Biochemist: What is the target, and where does the antibody sit?

Structural biologist: It is an SCP2 domain-containing protein from Priestia. The site spans a lysine-rich helix face, neighbouring strands and loops. All structures and outcomes here are computed, not measured.

Biochemist: The target sequence is: MKLKTLVHSFMKRLTKSAHLLPLMGEEYFVISLQDETDSYSLLISKGEQIVVSGLVQQANVRIQGDNKSYYDLLLSLEALQKLSKQHQVVIEGSFADVLKAEMLIKLATKEQKGKVVQLAS

Our starting Fv, numbered sequentially along each chain, is: VH: QVQLVQSGAEVKKPGASVKVSCKASGYSYTFHEMHWVRQAPGQGLEWMGRILVHNGRTKYAPRLQDRVTMTRDTSTSTVYMELSSLRSEDTAVYYCAREDGPGIEYWGQGTTVTVSS VL: DVVMTQSPLSLPVTLGQPASISCKSSQSLMLAEGLNQLNWFQQRPGQSPRRLIYWASDRASGVPDRFSGSGSGTDFTLKISRVEAEDVGVYYCMQNDYLPYTFGQGTRLEIK

A model of the two together, with the target as the first chain:
């Protein structure tokens, strides 16, 4: 499963999750994701949610991991902090920012309970 | 509110170069993907390339990569497209456009470039 | 390059009637179920293109709900449920899954 697919699928779920708007601010909250071959930056605000290719310089949270870790993370099969404790990802960011990133990821997937999202391969 | 404002119309002779500017305003973050698309008179849309504003990295359409250069100035929120060795076939309206990941989101007003002998 | 093929290329429509535009891609644009890298644009006479639809079926902000997109993989459709005078213009599909991005030829919508 490519990181491109996981990121775009997550951002679509996030964009559709009106219940998350109170958690978003006027300024961008920026999550950068990198695997072995690809990188993306997610720019998240109340007004817009944007995917940018590559790593932006001023990210609130930076995550490095392999494809399996991103599959588990972005489909909410494993929590971000658990993956970090198990050394499956490396995370840079303040505790508050990492917690916010974990909440956004977890809550954007929450309305998918009882259904499995089939990703194309 | 995103606005993309482009430089004015240009008239050029074959063999010359043109540099079109696109100034972005109305968003709080300058690190976006900016694209250039042109439209010859009465014709459809042709993608020319894109620039990642945050690092300046570019990708160009293969048909144009010998002649096109895209640059940016982050201090003025402006991107540039330069097309060299102009031909009459390069007569077109040139658009800058912002990408948001799902696709091209906002378009500039267009810049008419006329190449005539 | 991915070839995007629109039909019809000319679409005369009576005011208040529906319109339908087909776009076919030479390669699948589906990243995942329900996630297709396909945009629709409207270009009114003398204006820049305006995004109507992204992800094949999602309306951009400010786009009236009479516009809808559907399809998956290689086959996509833009529908206007009730054509209004302001809908006159050229409609383009675009794929953004492969570089270079490529557009359909355009469909010119006119009022009969």
């Amino acid at each position: 499963m490519k990181l491109k697919t996981l990121v775009h699928s997550f951002m679509k779920r996030l964009t559709k999750s009106a219940h998350l708007l109170p958690l978003m601010g006027e300024e961008y909250f920026v999550i950068s994701l990198q695997d072995e071959t690809d990188s993306y930056s997610l720019l998240i605000s109340k007004g817009e949610q944007i995917v940018v290719s590559g790593l932006v310089q001023q990210a609130n949270v930076r995550i490095q991991g392999d494809n399996k870790s991103y599959y588990d993370l972005l489909l909410s099969l494993e929590a971000l902090q658990k993956l970090s404790k198990q050394h499956q990802v490396v995370i840079e960011g303040s505790f508050a920012d990492v917690l916010k990133a974990e909440m956004l990821i977890k809550l954007a997937t929450k309305e998918q309970k009882g259904k499995v999202v089939q990703l194309a391969s | 509110q995103v606005q993309l404002v482009q430089s004015g119309a240009e008239v050029k002779k074959p063999g010359a170069s043109v540099k079109v500017s696109c100034k972005a305003s109305g968003y709080s973050y300058t690190f976006h993907e900016m694209h250039w698309v042109r439209q010859a008179p009465g014709q459809g849309l042709e993608w020319m390339g894109r620039i990642l504003v945050h690092n300046g990295r570019t990708k160009y359409a293969p048909r144009l990569q010998d002649r096109v250069t895209m640059t940016r100035d982050t201090s003025t929120s402006t991107v540039y497209m330069e097309l060299s060795s102009l031909r009459s076939e390069d007569t077109a309206v040139y658009y800058c456009a912002r990408e948001d990941g799902p696709g091209i989101e906002y378009w500039g007003q267009g810049t008419t470039v006329t190449v005539s002998s | 390059d991915v070839v995007m093929t629109q039909s019809p290329l000319s679409l005369p429509v009576t005011l208040g009637q529906p319109a339908s535009i087909s776009c076919k891609s030479s390669q699948s644009l589906m990243l995942a179920e329900g996630l297709n890298q396909l945009n629709w644009f409207q270009q009114r006479p003398g204006q820049s293109p305006r995004r109507l639809i992204y992800w094949a079926s999602d309306r951009a902000s400010g786009v009236p709900d009479r516009f809808s997109g559907s399809g998956s993989g290689t086959d996509f459709t833009l529908k206007i449920s009730r054509v209004e005078a302001e809908d006159v213009g050229v409609y383009y599909c675009m794929q953004n899954d492969y570089l270079p991005y490529t557009f359909g030829q355009g469909t010119r919508l006119e009022i009969k």

The best design so far serves as the template. Heavy-chain Tyr27 grazes target Tyr28 and Glu48, and light-chain Trp55 rests against target Lys12. Would Tyr27Leu with Trp55Glu hurt binding?

Structural biologist: Yes, it's predicted to hurt badly. No reliable pose emerges. Losing aromatic packing may matter, but neither edit can be singled out.

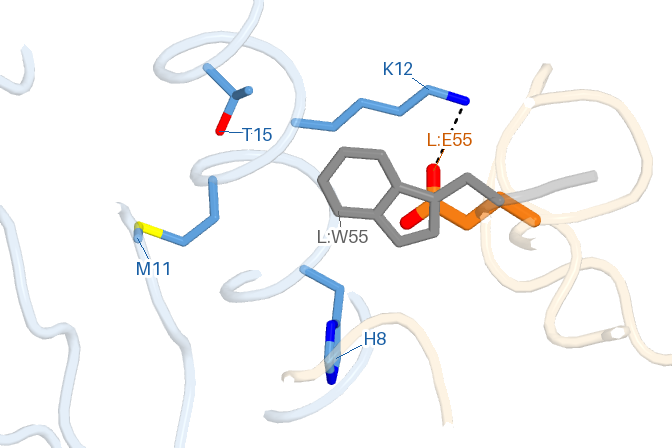
Light-chain Trp55Glu, old side chain gray and new orange, with target His8, Met11, Lys12 and Thr15 in blue. Each close-up shows one of several predicted models, with close polar atoms joined by dashes; a bond that most other predictions lack is treated as absent in the text.

Biochemist: Light-chain Glu33 has no steady contact, while the Gly34 backbone hydrogen-bonds to target Lys12. Would Glu33Gln with Gly34Arg be an upgrade?

Structural biologist: No, a large predicted downgrade, without a dependable pose. Perhaps the loop needs glycine's flexibility, though the pair also adds positive charge near a lysine-rich helix.

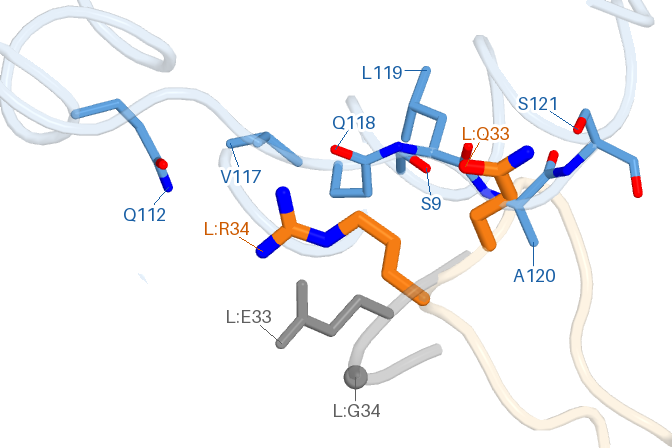
Light-chain Gly34Arg and Glu33Gln overlaid on the template's pose, with target Ser9, Gln118 and Leu119.

Biochemist: Heavy-chain Arg98 forms a salt bridge with target Glu48. Does Arg98Tyr, with light-chain Gly34Asn at that Lys12 contact, reduce affinity?

Structural biologist: Yes, predicted affinity falls. The pose is uncertain, but tyrosine cannot form a salt bridge, and replacing glycine may contribute.

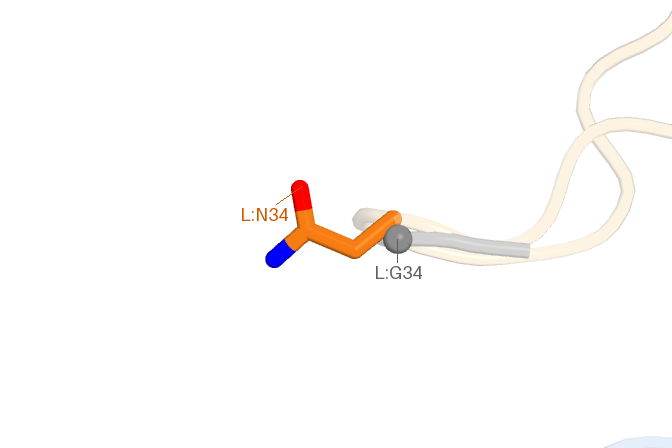
Light-chain Gly34Asn overlaid on the template's pose, with no target residue close enough to draw.

Biochemist: Light-chain Ala32 brushes target Thr5 and Ser9. Is the Ala32Val candidate worse than the template?

Structural biologist: Yes, it's predicted to bind worse. Valine meets target Met1 and Thr5, and light-chain Leu31 also gains Thr5. These added contacts don't explain the decline.

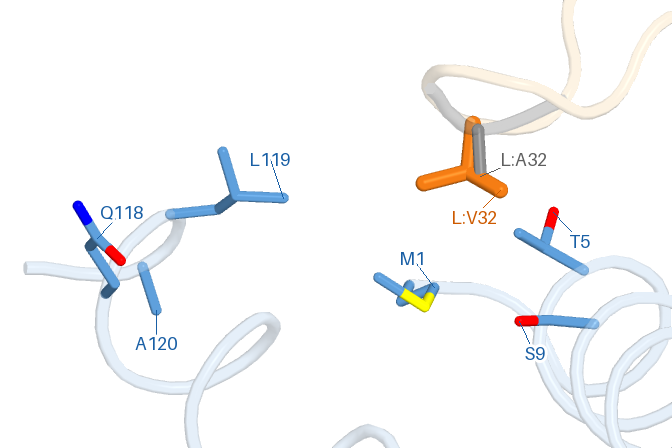
Light-chain Ala32Val with target Met1, Thr5, Ser9 and Leu119.

Biochemist: Heavy-chain Asp100 hydrogen-bonds to target Val51, backbone to backbone. Would Asp100Asn mature affinity?

Structural biologist: Yes, predicted affinity improves, and this becomes the template. The backbone bond stays. Asparagine is similar in size but neutral, so shedding negative charge beside the strand carrying target Glu48 and Ile50 may help.

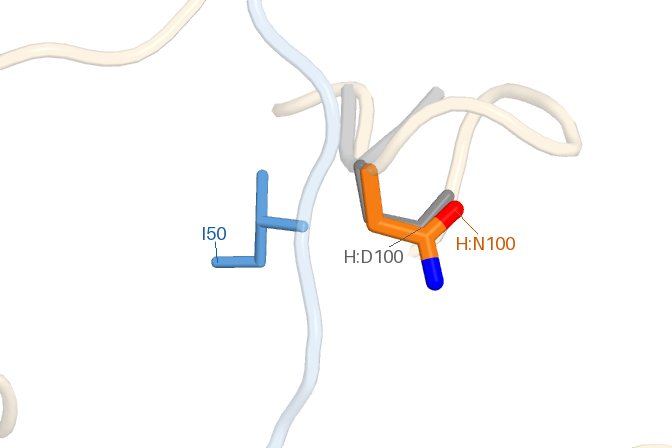
Heavy-chain Asp100Asn with target Ile50.

Biochemist: Heavy-chain Ser28 and Pro102 make no steady contacts. Would Ser28Thr with Pro102Gln hurt?

Structural biologist: No, it's expected to help, and both join the template. Thr28 still lacks a steady contact, Gln102 grazes target Thr15, and the heavy-chain Gly101 backbone gains a hydrogen bond to target His8. Removing proline may let the loop adjust, but the edits aren't separated.

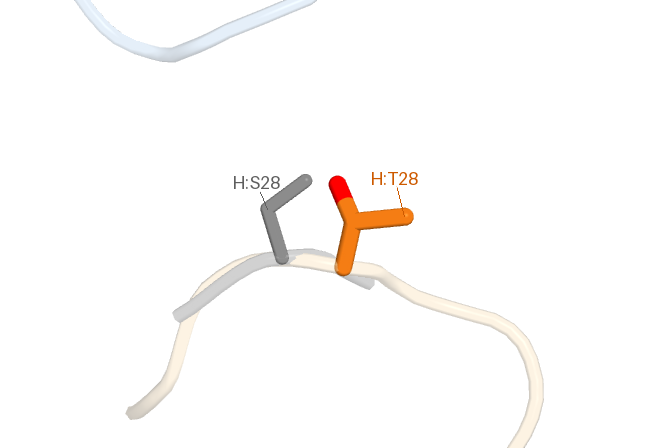
Heavy-chain Ser28Thr, with no target residue close enough to draw.

Biochemist: Heavy-chain Glu105 sits near the like-charged target Glu48, and light-chain Trp55 now covers target Lys12 and Thr15. Suppose we swap in Glu105Lys and Trp55His. An upgrade?

Structural biologist: No, a steep predicted downgrade. Lysine hardly reaches Glu48, and histidine keeps only Lys12. Light-chain Asp58 gains a salt bridge to that lysine, but heavy-chain Asn100 loses its backbone bond and heavy-chain His54 leaves target Gly54. Lost packing and strand contact may outweigh any charge benefit.

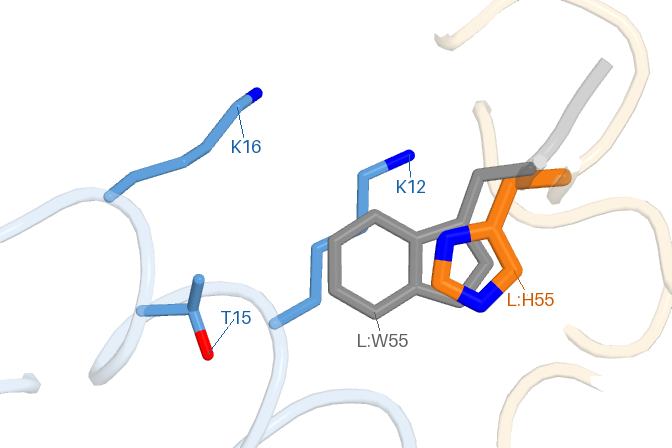
Light-chain Trp55His with target Lys12, Thr15 and Lys16.

Biochemist: Heavy-chain Asn100 and light-chain Gly34 bond through their backbones to target Val51 and Lys12, respectively. Does Asn100Asp with Gly34Ser reduce affinity?

Structural biologist: Yes, computed affinity drops. Serine keeps the Lys12 bond, but aspartate only skims target Ile50 and Val51, and heavy-chain Gly101 loses its bond to target His8. That fits the earlier preference for asparagine, although serine may share the blame.

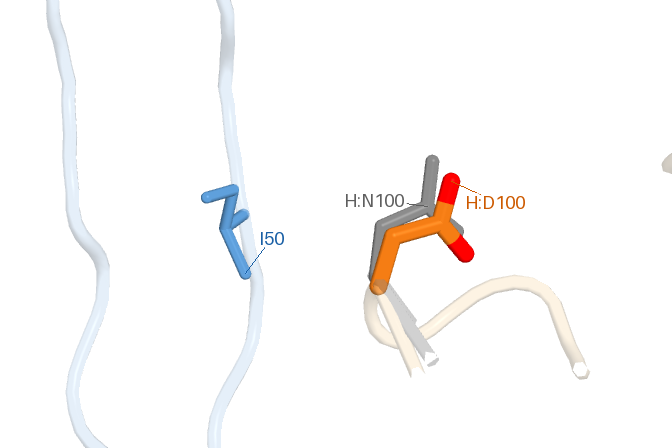
Heavy-chain Asn100Asp with target Ile50.

Biochemist: Light-chain Leu35 lies against target His8, Ser9 and Lys12. Is Leu35Trp worse than the template?

Structural biologist: Yes, far worse in the prediction, with no trustworthy pose. Tryptophan is probably the wrong size and shape for this patch of helix.

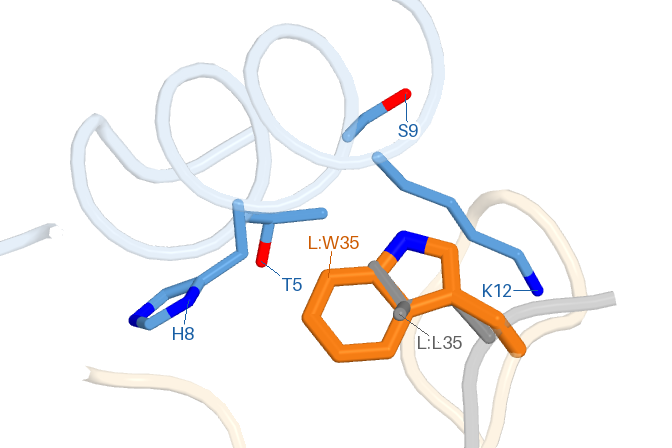
Light-chain Leu35Trp with target Thr5, His8, Ser9 and Lys12.

Biochemist: Heavy-chain Gly101 has its backbone bond to target His8, while light-chain Ala56 has no steady contact. Would Gly101Ser with Ala56Gly mature affinity?

Structural biologist: No, modelled affinity erodes sharply. Serine instead touches target Ile50 and Val51, bonding to the latter's backbone, and heavy-chain His32 bonds to target Glu48. However, heavy-chain Glu33 loses both hydrogen bonds to target Ser53, and heavy-chain Asn100 loses its Val51 bond. The new contacts may displace better ones.

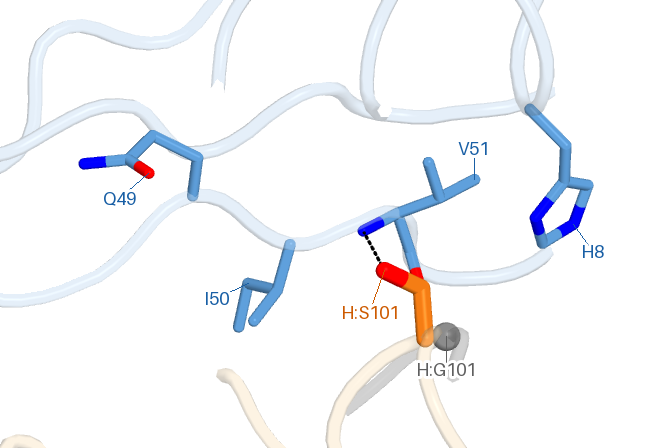
Heavy-chain Gly101Ser with target His8, Gln49, Ile50 and Val51.

Biochemist: Light-chain Ala32 lightly touches target Thr5, Ser9 and Leu119, and light-chain Gln37 just reaches target His8. Would Ala32Phe with Gln37Tyr be an upgrade?

Structural biologist: No, a large predicted downgrade. Phenylalanine settles against Ser9 and Leu119, and tyrosine packs and hydrogen-bonds with His8. Yet light-chain Leu31 loses His8, and heavy-chain Glu33 loses both bonds to target Ser53. The added bulk may shift the whole Fv.

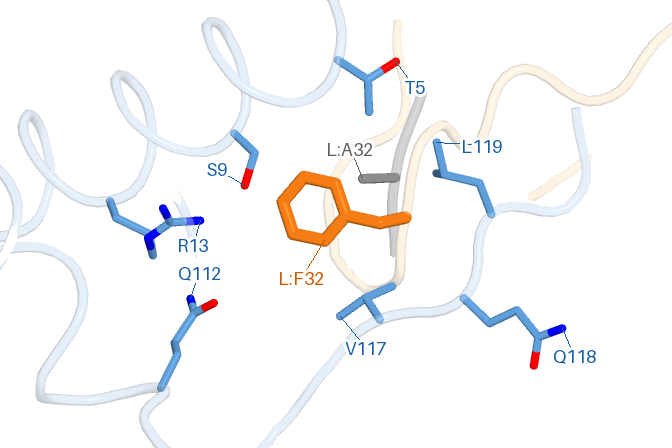
Light-chain Ala32Phe with target Thr5, Ser9, Arg13 and Leu119.

Biochemist: Back at heavy-chain Gly101, bonded to target His8, does Gly101Ser alone reduce affinity?

Structural biologist: Yes, predicted affinity falls, though less than with light-chain Ala56Gly included. Serine again touches and bonds to target Val51, heavy-chain His32 bonds to target Glu48, and light-chain Trp55 gains target Lys16. But heavy-chain Glu33 and Leu52 lose their hold on target Ser53. Even a small side chain here seems to reseat the heavy chain.

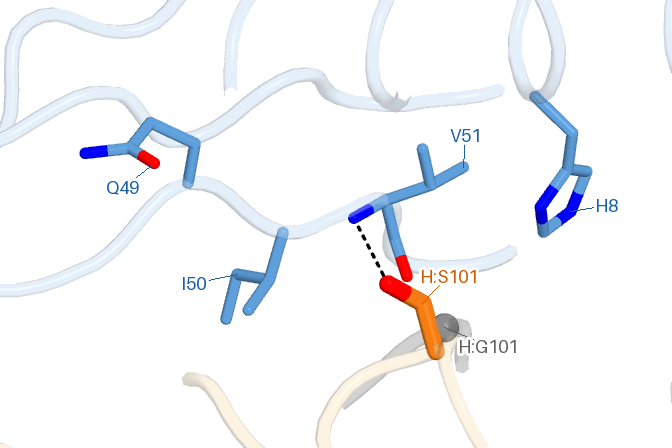
Heavy-chain Gly101Ser alone, with target His8, Gln49, Ile50 and Val51.

Biochemist: Heavy-chain Leu52 leans on target Ser53. Is the Leu52Val candidate worse?

Structural biologist: No, it's predicted to bind better, and becomes the template. Valine only brushes target Val52 and Ser53, but heavy-chain Glu33 gains packing against target Val52, and heavy-chain His54 against target Leu55. The shorter side chain probably lets its neighbours approach.

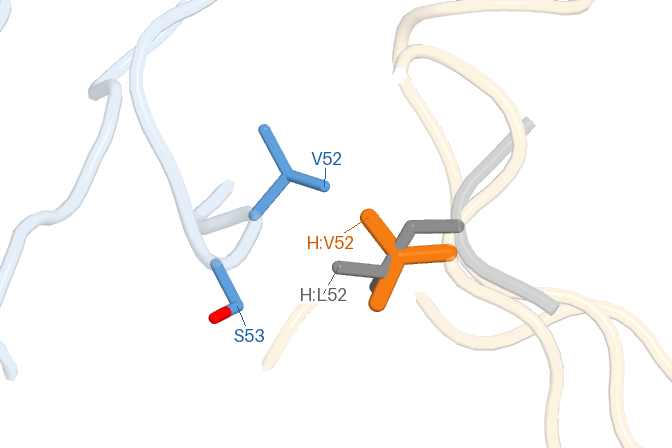
Heavy-chain Leu52Val with target Val52 and Ser53.

Biochemist: Light-chain Leu35 still covers target His8, Ser9 and Lys12. Would Leu35Ser mature affinity?

Structural biologist: No, computed affinity erodes greatly. Serine retains only Lys12. Since tryptophan also fares badly, leucine's intermediate size and nonpolar shape seem to suit this surface.

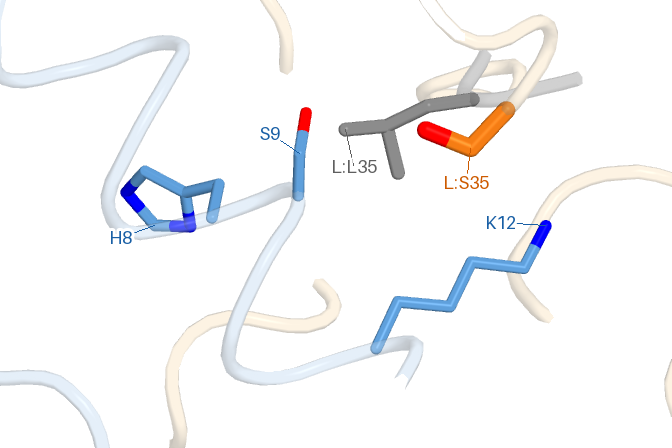
Light-chain Leu35Ser with target His8, Ser9 and Lys12.

Biochemist: Heavy-chain Phe31 now nestles against target Tyr28 and Leu43. Would Phe31Arg hurt?

Structural biologist: Yes, it's predicted to hurt a lot. Arginine lies against target Val56 and Gln57 instead, and heavy-chain Glu33 loses its packing with target Val52. A charged side chain likely suits the hydrophobic patch poorly.

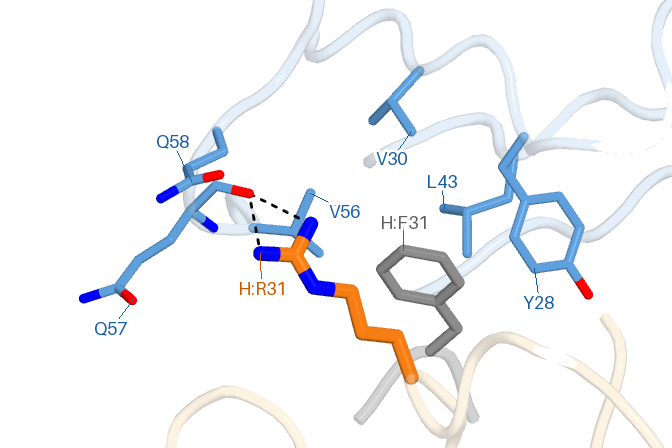
Heavy-chain Phe31Arg with target Tyr28, Leu43, Val56 and Gln57.

Biochemist: Heavy-chain His54 contacts target Val52, Gly54, Leu55 and Val56, and hydrogen-bonds to the Ser53 backbone. Suppose we pair His54Phe with light-chain Leu35His, replacing that helix-covering leucine. An upgrade?

Structural biologist: No, a large predicted downgrade, with no reliable pose. Phenylalanine lacks histidine's hydrogen-bonding nitrogens, and histidine is more polar than leucine. Either could be responsible.

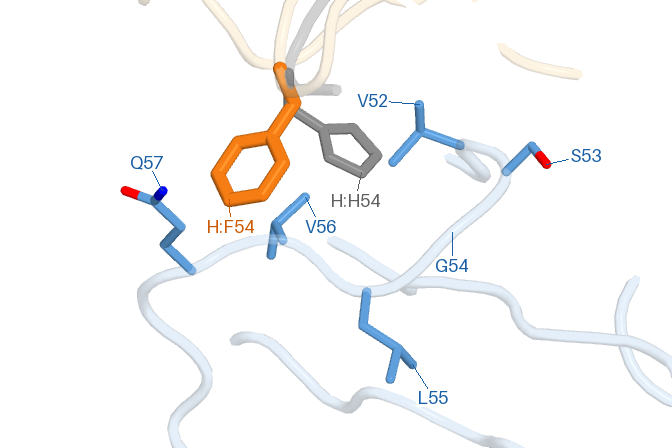
Heavy-chain His54Phe overlaid on the template's pose, with target Val52 through Gln57.

Biochemist: Which design comes out best overall?

Structural biologist: The one carrying heavy-chain Ser28Thr, Leu52Val, Asp100Asn and Pro102Gln. It has a confidently modelled interface and is predicted to bind far better than the start.

Its sequence is: VH: QVQLVQSGAEVKKPGASVKVSCKASGYTYTFHEMHWVRQAPGQGLEWMGRIVVHNGRTKYAPRLQDRVTMTRDTSTSTVYMELSSLRSEDTAVYYCARENGQGIEYWGQGTTVTVSS VL: DVVMTQSPLSLPVTLGQPASISCKSSQSLMLAEGLNQLNWFQQRPGQSPRRLIYWASDRASGVPDRFSGSGSGTDFTLKISRVEAEDVGVYYCMQNDYLPYTFGQGTRLEIK

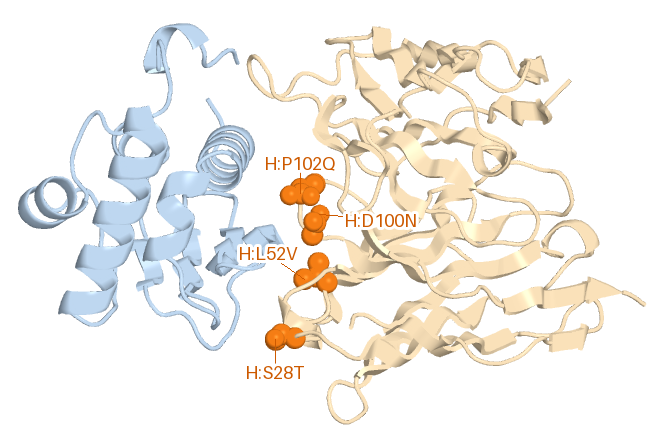
The final complex, target pale blue and binder pale orange, with side chains that differ from the start as orange spheres.

Biochemist: So what does this target want from a binder?

Structural biologist: Along the strands, the predictions favor a close-fitting heavy chain: aromatic Phe31 on the hydrophobic patch, Glu33 and His54 hydrogen-bonding to the target Ser53 backbone, and positive Arg98 opposite target Glu48. They prefer compact valine at heavy-chain 52, neutral asparagine at 100 and glycine at 101.

Along the helix, they favor medium-sized, nonpolar light-chain Leu35 and small Ala32. Light-chain Leu31 and Trp55 supply packing, Gly34 a backbone bond, and Asp58 and Asp97 salt bridges to target Lys16 and Lys4. Support for light-chain Gly34 and Trp55, and heavy-chain His54 and Arg98, comes only from contacts and paired edits. Heavy-chain Glu33, light-chain Leu31 and those two aspartates are never varied.

The predictions argue against crowding the first light-chain loop, charging the hydrophobic patch, or adding contacts at the expense of the hydrogen bonds to target Val51 and Ser53.